# Fitting a nanobody to a phenylalanine and mixed-charge surface on a DUF7739 domain-containing protein

The target is a DUF7739 domain-containing protein from *Streptomyces*, and the binder is a nanobody. The site poses a mixed chemical problem. Two neighbouring phenylalanines offer a greasy patch that favours burial, but they lie beside acidic and basic side chains that lose water when covered and need partners in return. A helix alongside carries more of both charges. A binder must therefore supply hydrophobic surface and well-placed charge together.

Both the structures and the changes in binding were computed, by a model scoring its own predicted interfaces, and nothing was measured. Whether any of these designs really binds is unknown.

Target sequence: MGINVSHGEDFFGEERRSATTIANLGAYLRSVLTGDDWSRIQFLFDGAFADEIAVEPARAREIGNILHSAANHPRMKRQWAAEAAVFARAANRAADAGESWTWS

Starting nanobody sequence: QVQLVESGGGLVQAGGSLRLSCAASGITYSIDIMGWYRQAPGKERELVAGIWVEDGYTYYADSVKGRFTISRDNAKNTVYLQMNSLKPEDTAVYYCAARTYLDAEIIYWGQGTQVTVSS

Backbone model:
Amino acid sequence: MGINVSHGEDFFGEERRSATTIANLGAYLRSVLTGDDWSRIQFLFDGAFADEIAVEPARAREIGNILHSAANHPRMKRQWAAEAAVFARAANRAADAGESWTWS
Amino acid sequence: QVQLVESGGGLVQAGGSLRLSCAASGITYSIDIMGWYRQAPGKERELVAGIWVEDGYTYYADSVKGRFTISRDNAKNTVYLQMNSLKPEDTAVYYCAARTYLDAEIIYWGQGTQVTVSS
């Protein structure tokens, strides 16, 4: 099963990952983030992908900042730093466009 | 460095069919999305159809749903656009496009192939 992460109708700006990859990313994010930062983003990683999740642009910006900090964390493994950076940029594209950031 | 070569364009009567092909070469291992855009004279380039390389997840513009089918041959790094029930408003230059996961901000473009649908 694939999870699409997008904003607007911009297919070429979309990201798509397996539920397993999303769960693994969440675990690595949790391992380097403060409890407060994790609590702000954990809803994206709870494994409940039956329904679409829509994130308002301002909140997408906040989440993008959190993901960026995790990507640059000294203990973040290189592969997962790269993944966190991809999702940080995706969140920021949604915020820049003033569009909802959608996980579906 | 990805190069895209389109083929299959031409002149066709309304109601007819064409099949476009796009072969990718160069550093292709990182391509994660391929697709087709089109641009009619005086209009902006628009996305027609796209496909995720890994699992075949597809997108179609509303104007072509049910008439066009995107597909790909993973072994050959080639995507196809089967265009059925063609209408004069489908007349455009069709461009193959690709994106890599190494730099999702960059879209690689083919040179385009003309499709002309006469009434």

Residues are numbered sequentially along each chain. In the starting design, the binder's I33, Y37, L47, A97 and I107 lay against target F11 and F12. W52, D55, Y57 and Y59 from CDR2 covered F11 and its polar neighbours, with D55 in a salt bridge to target R16. In CDR3, R99 paired with target E15 and E105 with target R93. Binder D32 sat near E15, an unfavourable meeting of like charges. This design was the first baseline, and a variant replaced the baseline only if it ranked better.

## 1. G50N and R99I

The first variant combined G to N at position 50 (CDR2) with R to I at position 99 (CDR3). It ranked far worse than the baseline, which was kept. G50 had only grazed target F11, whereas R99 bridged to E15, lay against F12 and used its side chain to hydrogen-bond the backbone of F12 and E14. The model found no reliable placement for the variant. Isoleucine's lack of charge probably contributed, though the pair was not separated.

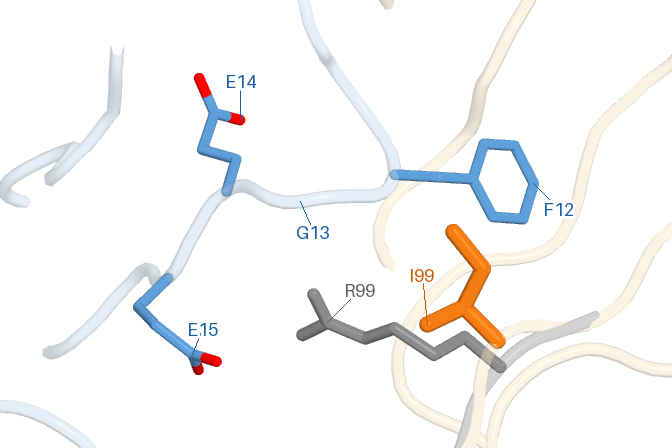
R99I, with the old side chain in gray, the new one in orange and target residues F12, G13, E14 and E15 in blue, the variant being laid onto the earlier design's pose. The close-ups each come from a single predicted structure, whose polar contacts are dashed; a bond that most other predictions lack is treated as absent in the text.

## 2. R99H

Here R became H at position 99, on its own. The model again made the variant far less likely to bind, and the baseline stayed. No trustworthy pose emerged, so the arginine's bonds to E15 and to the backbone of F12 and E14 had no visible replacement. Histidine is shorter than arginine and mostly uncharged at neutral pH, which may make it a poor partner for E15.

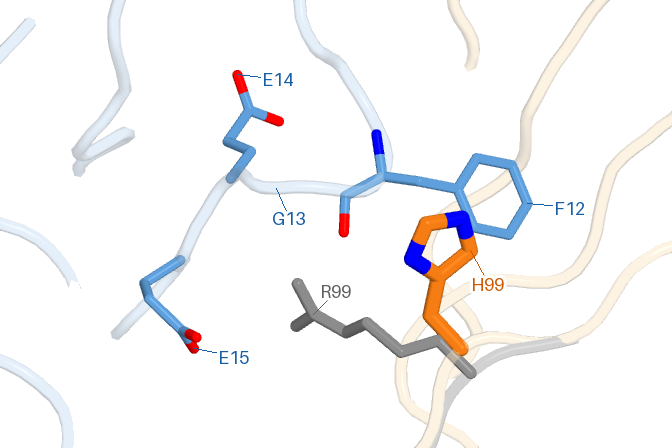
R99H beside target residues F12, G13, E14 and E15, with the variant laid onto the earlier design's pose.

## 3. G50Y and A97W

This variant paired G to Y at position 50 with A to W at position 97, at the base of CDR3. The pair was predicted to be harmless, ranking about level with the baseline, which was not replaced. Y50 gained contact with target F11 and E14, including a hydrogen bond to E14. W97 kept A97's contact with F12, and the binder's W109 joined it there. In exchange, I33 lost F11 and F12, and L47 lost F12. The bulky aromatics may simply have displaced smaller hydrophobic side chains.

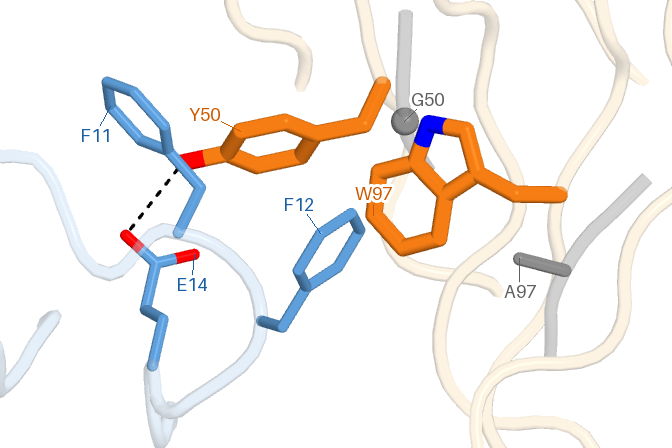
G50Y and A97W beside target residues F11, F12 and E14.

## 4. E54G and L102F

The substitutions were E to G at position 54 (CDR2) and L to F at position 102 (CDR3). Together they were predicted to strengthen binding, and both were carried into a new baseline. The contacts offer little explanation: neither E54 nor G54 held the target steadily, L102 had not either, and F102 only brushed target R89. Which substitution mattered was left open.

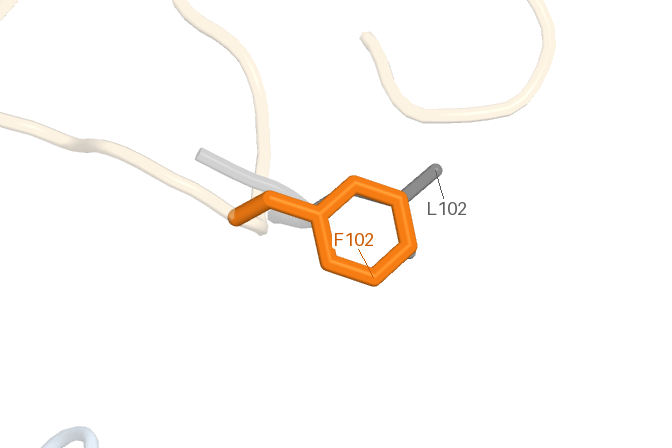
L102F, with no target residue close enough to be drawn.

## 5. A104V

A became V at position 104, late in CDR3. Predicted affinity was essentially unchanged, so the baseline kept its alanine. Both side chains made only light contact with target F12, E15 and R93. Nearby, binder R99 lost its salt bridge to E15 but also its unfavourable closeness to R93. These two changes may have offset each other.

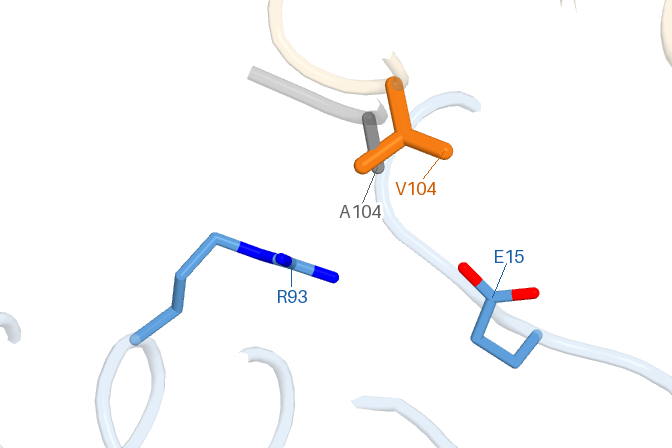
A104V beside target residues E15 and R93.

## 6. I33V and Y101L

I to V at position 33 (CDR1) was joined by Y to L at position 101 (CDR3). The variant ranked worse, and neither substitution was kept. V33 still covered target F11 and F12, as I33 had. Y101, however, had hydrogen-bonded to target E83 and rested against V86, while L101 held neither. Leucine cannot hydrogen-bond through its side chain, which makes position 101 the likelier source of the loss, though the pair was not tested apart.

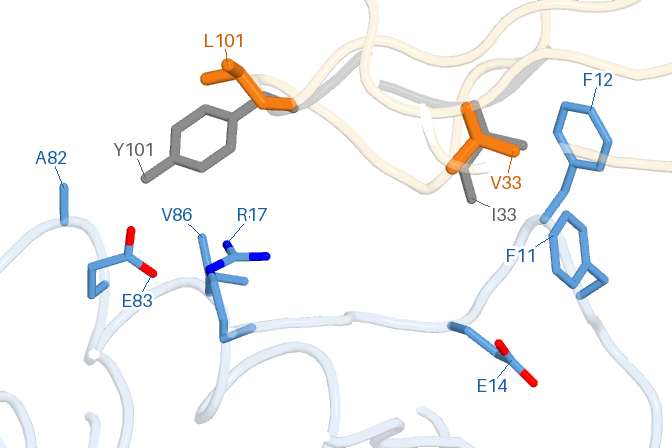
I33V and Y101L beside target residues F11, F12, E14, R17, A82, E83 and V86.

## 7. F102L and A104P

This variant returned position 102 from F to L and changed A to P at position 104. Binding was predicted to weaken, and the baseline was unchanged. L102 lost the slight touch on target R89, and P104 kept only a light contact with F12, no longer reaching E15 or R93. Such small differences do not clearly explain the result, nor do they show which substitution was responsible.

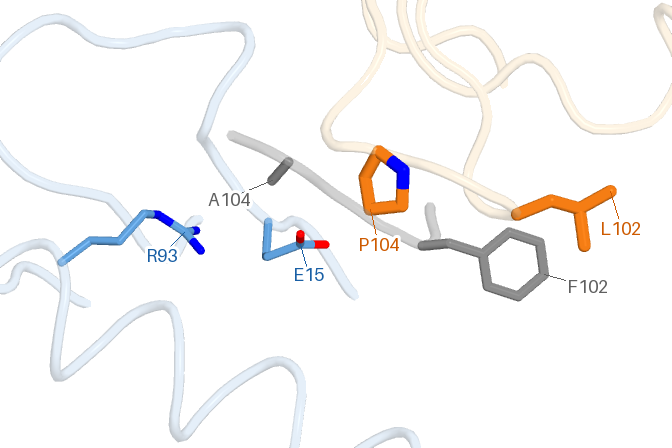
A104P and F102L beside target residues E15 and R93.

## 8. W52F and Y101R

W to F at position 52 (CDR2) was combined with Y to R at position 101. The variant ranked better and became the baseline. F52 still lay against target F11, E14 and R16, though no longer E15. R101 exchanged Y101's hydrogen bond to E83 for a salt bridge, and rested along R17 despite their like charges. F102 now settled against A82 and V86. Opposite charge at E83 is a plausible benefit, but the pair shared the credit.

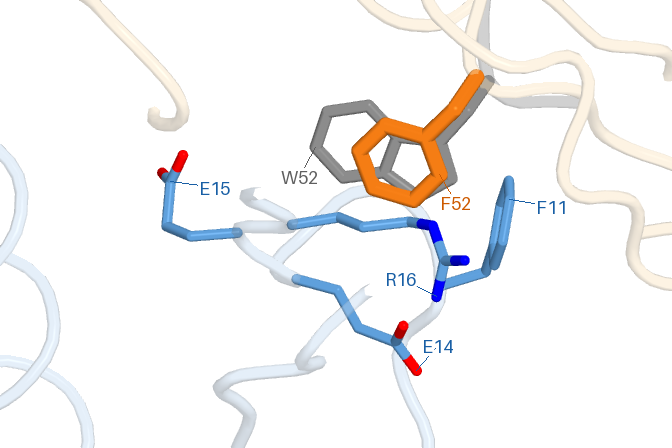
W52F beside target residues F11, E14, E15 and R16.

## 9. A104P

A to P at position 104 was tried alone on this newer baseline. By the model, the variant was more likely to bind, and P104 was carried forward. The proline touched target F12, E15, V86 and R89 only lightly. The clearer gains were in its neighbours: F102 reached E83, and E105 added contact and a salt bridge with R89. Proline's rigidity may have helped hold the loop in a favourable shape.

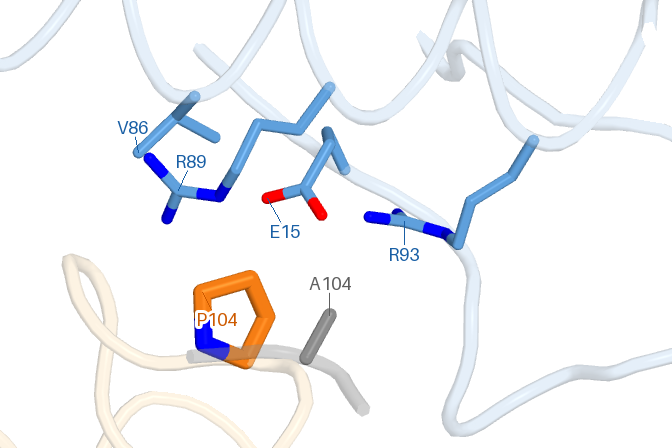
A104P beside target residues E15, V86, R89 and R93.

## 10. E105S

E became S at position 105, near the end of CDR3. The change was predicted to be harmful, and E105 was retained. The glutamate had formed salt bridges with target R89 and R93, whereas S105 held no lasting contact. Serine is short and uncharged, so it probably left both arginines without their acidic partner.

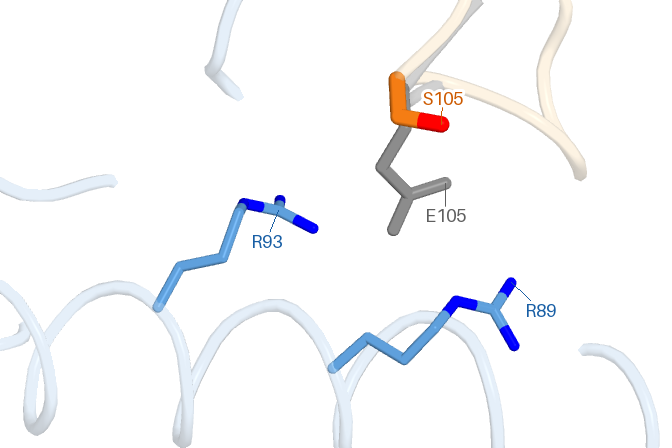
E105S beside target residues R89 and R93.

## 11. M34I and R99S

M to I at position 34 (CDR1) accompanied R to S at position 99. Predicted affinity was far lower, and the baseline stood. M34 had made only slight contact with target F12, while R99 had held E15 and the backbone of F12 and E14. No dependable pose was available for comparison. Serine has neither arginine's charge nor its reach, a likely handicap, although M34I could also have contributed.

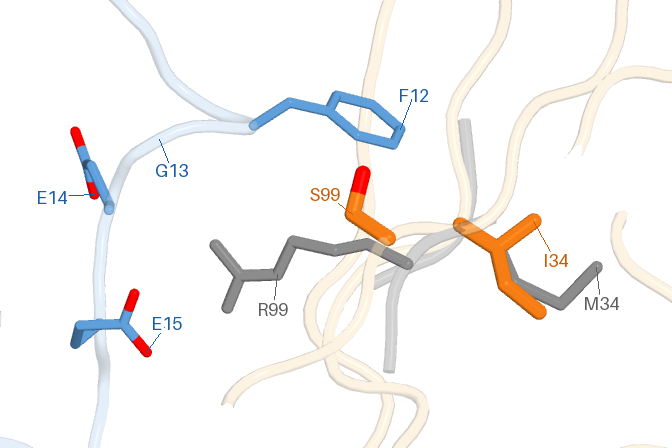
R99S and M34I beside target residues F12, G13, E14 and E15, with the variant laid onto the earlier design's pose.

## 12. Y57R and I107L

Y to R at position 57 (CDR2) was paired with I to L at position 107 (CDR3). The variant ranked far worse and was set aside. Y57 had lain against target N4, F11 and R16. R57 kept only R16, a like charge, while gaining a salt bridge to E14. L107 still covered F12, but L47 lost F11 and R101 lost both R17 and E83. Arginine may have been a poor substitute for an aromatic ring beside F11, though I107L clouds the comparison.

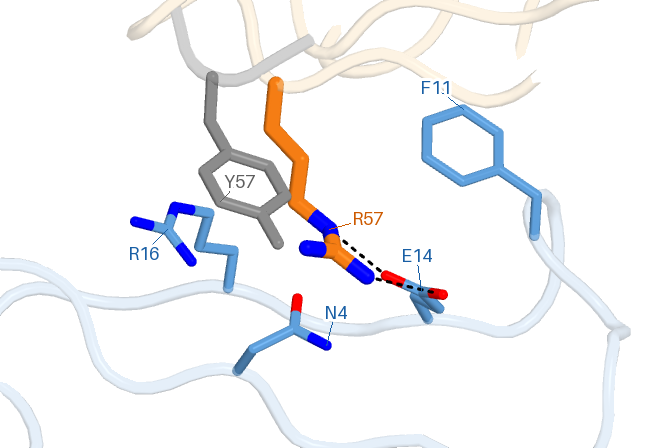
Y57R beside target residues N4, F11, E14 and R16.

## 13. R101E and I107L

R to E at position 101 was tested with I to L at position 107. By the model, this variant was far less likely to bind, and the baseline remained. R101's salt bridge to target E83 vanished, as did its contact with R17, and E101 found no stable partner. F102 also lost A82, E83 and its backbone hydrogen bond to R89. L107 kept F12. Placing an acid near E83 probably caused repulsion, but the two substitutions were not separated.

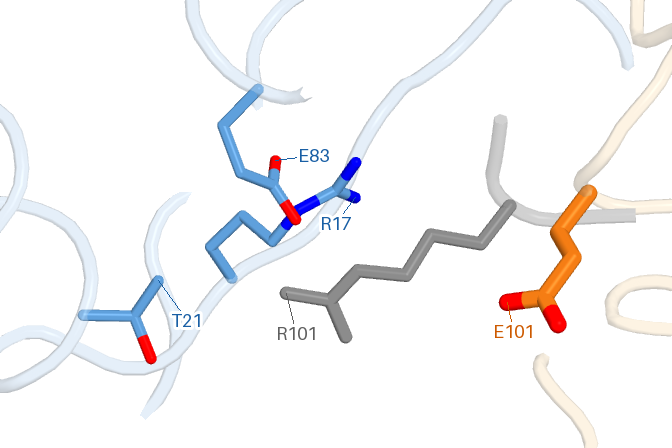
R101E beside target residues R17, T21 and E83.

## 14. G35A and Y59N

The pair was G to A at position 35 (CDR1) and Y to N at position 59 (CDR2). It was predicted to weaken binding, so neither was adopted. A35 made fuller contact with target F11 and F12 than G35 had, and N59 still touched F11. Yet L47 lost F12 and Y57 lost F11. The added methyl group may have disturbed this close hydrophobic fit, but the smaller, more polar N59 could equally have mattered.

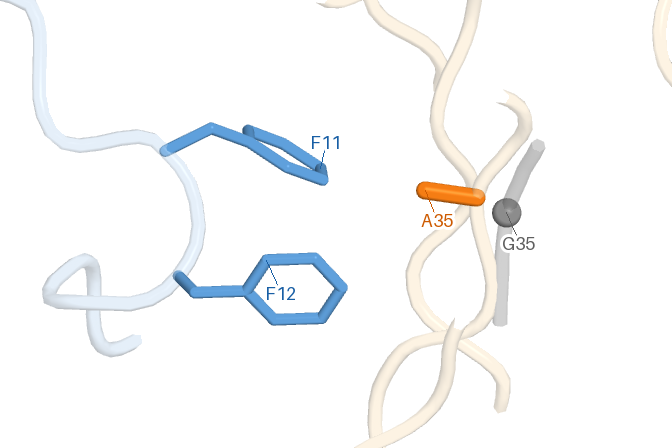
G35A beside target residues F11 and F12.

## 15. F52W

F became W at position 52, restoring the starting residue on the current baseline. The variant ranked far worse, and F52 was kept. Both side chains lay against the same target residues, F11, E14, E15 and R16. The differences were in CDR3, where R101 lost R17 and F102 lost A82 and E83. The larger tryptophan may have fitted less well alongside this CDR3 arrangement.

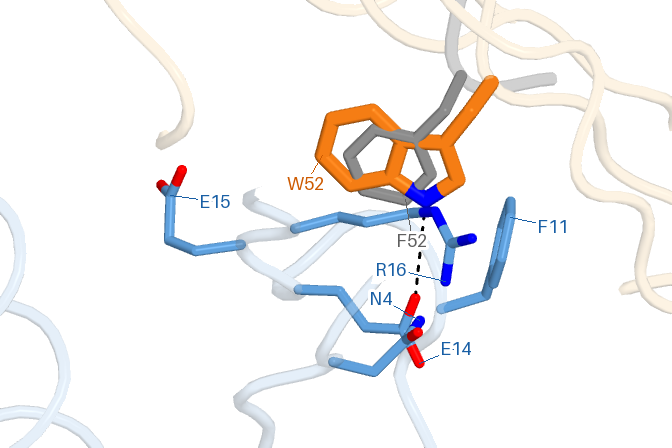
F52W beside target residues N4, F11, E14, E15 and R16.

## 16. D32Y and Y57D

D to Y at position 32 (CDR1) was joined by Y to D at position 57. Together they were predicted to be very harmful, and the baseline was unchanged. Y32 removed the like charge near target E15 and gained contact there, along with hydrogen bonds to R17 and the backbone of R16. D57 gained a salt bridge to R16 but lost N4 and F11, while D55 lost its packing against R16. The small, charged aspartate probably could not replace tyrosine's cover over F11.

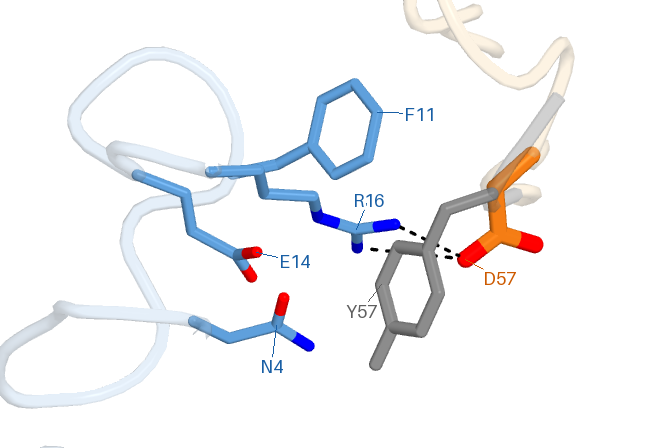
Y57D beside target residues N4, F11, E14 and R16.

## 17. G35P and D103R

G to P at position 35 was combined with D to R at position 103 (CDR3). Predicted affinity was far lower, and both substitutions were dropped. G35 had lightly met target F12, and D103 had lightly met R89. The model gave no reliable pose from which to read new contacts. An arginine facing R89 would bring like charges together, a possible cause, but rigid proline at position 35 is another.

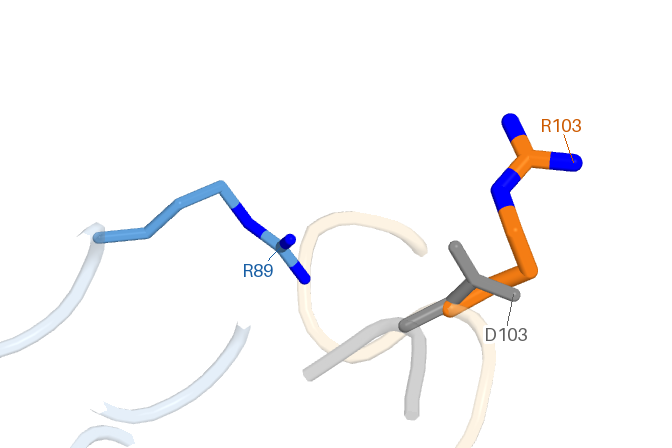
D103R beside target residue R89, with the variant laid onto the earlier design's pose.

## 18. R101M

R became M at position 101, with nothing else altered. The variant ranked far worse, leaving the baseline in place. M101 still lay against target R17 and removed the like charge there, but the salt bridge to E83 was gone. Methionine can supply bulk but no charge, which suggests that pairing with E83 outweighed relief from R17.

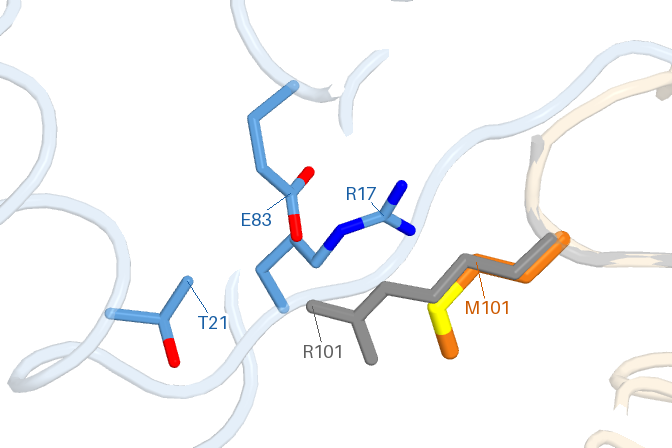
R101M beside target residues R17, T21 and E83.

## The resulting design

The best design overall was the baseline set by A104P. It carried E54G, L102F, W52F, Y101R and A104P, and ranked far better than the starting nanobody in the model's prediction.

Final nanobody sequence: QVQLVESGGGLVQAGGSLRLSCAASGITYSIDIMGWYRQAPGKERELVAGIFVGDGYTYYADSVKGRFTISRDNAKNTVYLQMNSLKPEDTAVYYCAARTRFDPEIIYWGQGTQVTVSS

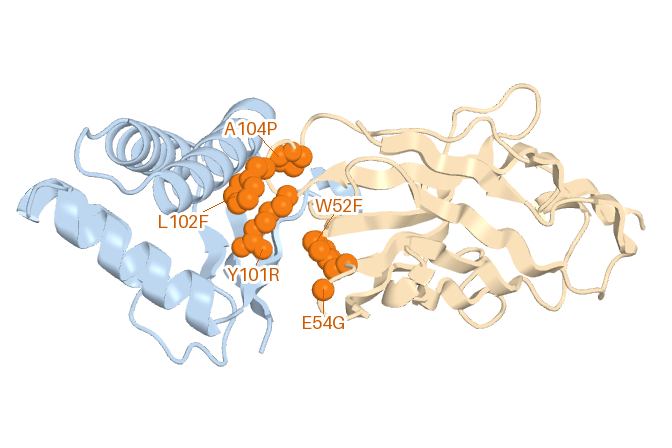
The whole final complex, with the target in pale blue, the binder in pale orange and the side chains that differ from the start as orange spheres.

## What this target wants from a binder

The predictions favoured a hydrophobic centre over target F11 and F12, supplied by I33, Y37, L47, A97 and I107. Aromatic cover from CDR2 extended it. At position 52, phenylalanine was preferred to tryptophan in the final setting. Tyrosine was the best residue tried at position 57, although its charged replacements were tested only alongside other substitutions. Glycine is the cautious choice at position 35, with the same reservation.

Around that centre, charge had to match its partner. Position 99 called for arginine, to meet E15 and the nearby backbone: histidine failed alone in the predictions, and isoleucine and serine in company. Position 101 favoured arginine opposite E83, and position 105 favoured glutamate between R89 and R93. D55 paired with R16 throughout the successful designs but was never tested.

Proline at position 104 was favoured in the later setting, while valine brought no gain. Phenylalanine at position 102 was supported only through paired substitutions. The predictions advise against removing charge at positions 99, 101 or 105, or reversing it at 101. They also caution that new contacts can cost more than they add when neighbouring ones are lost.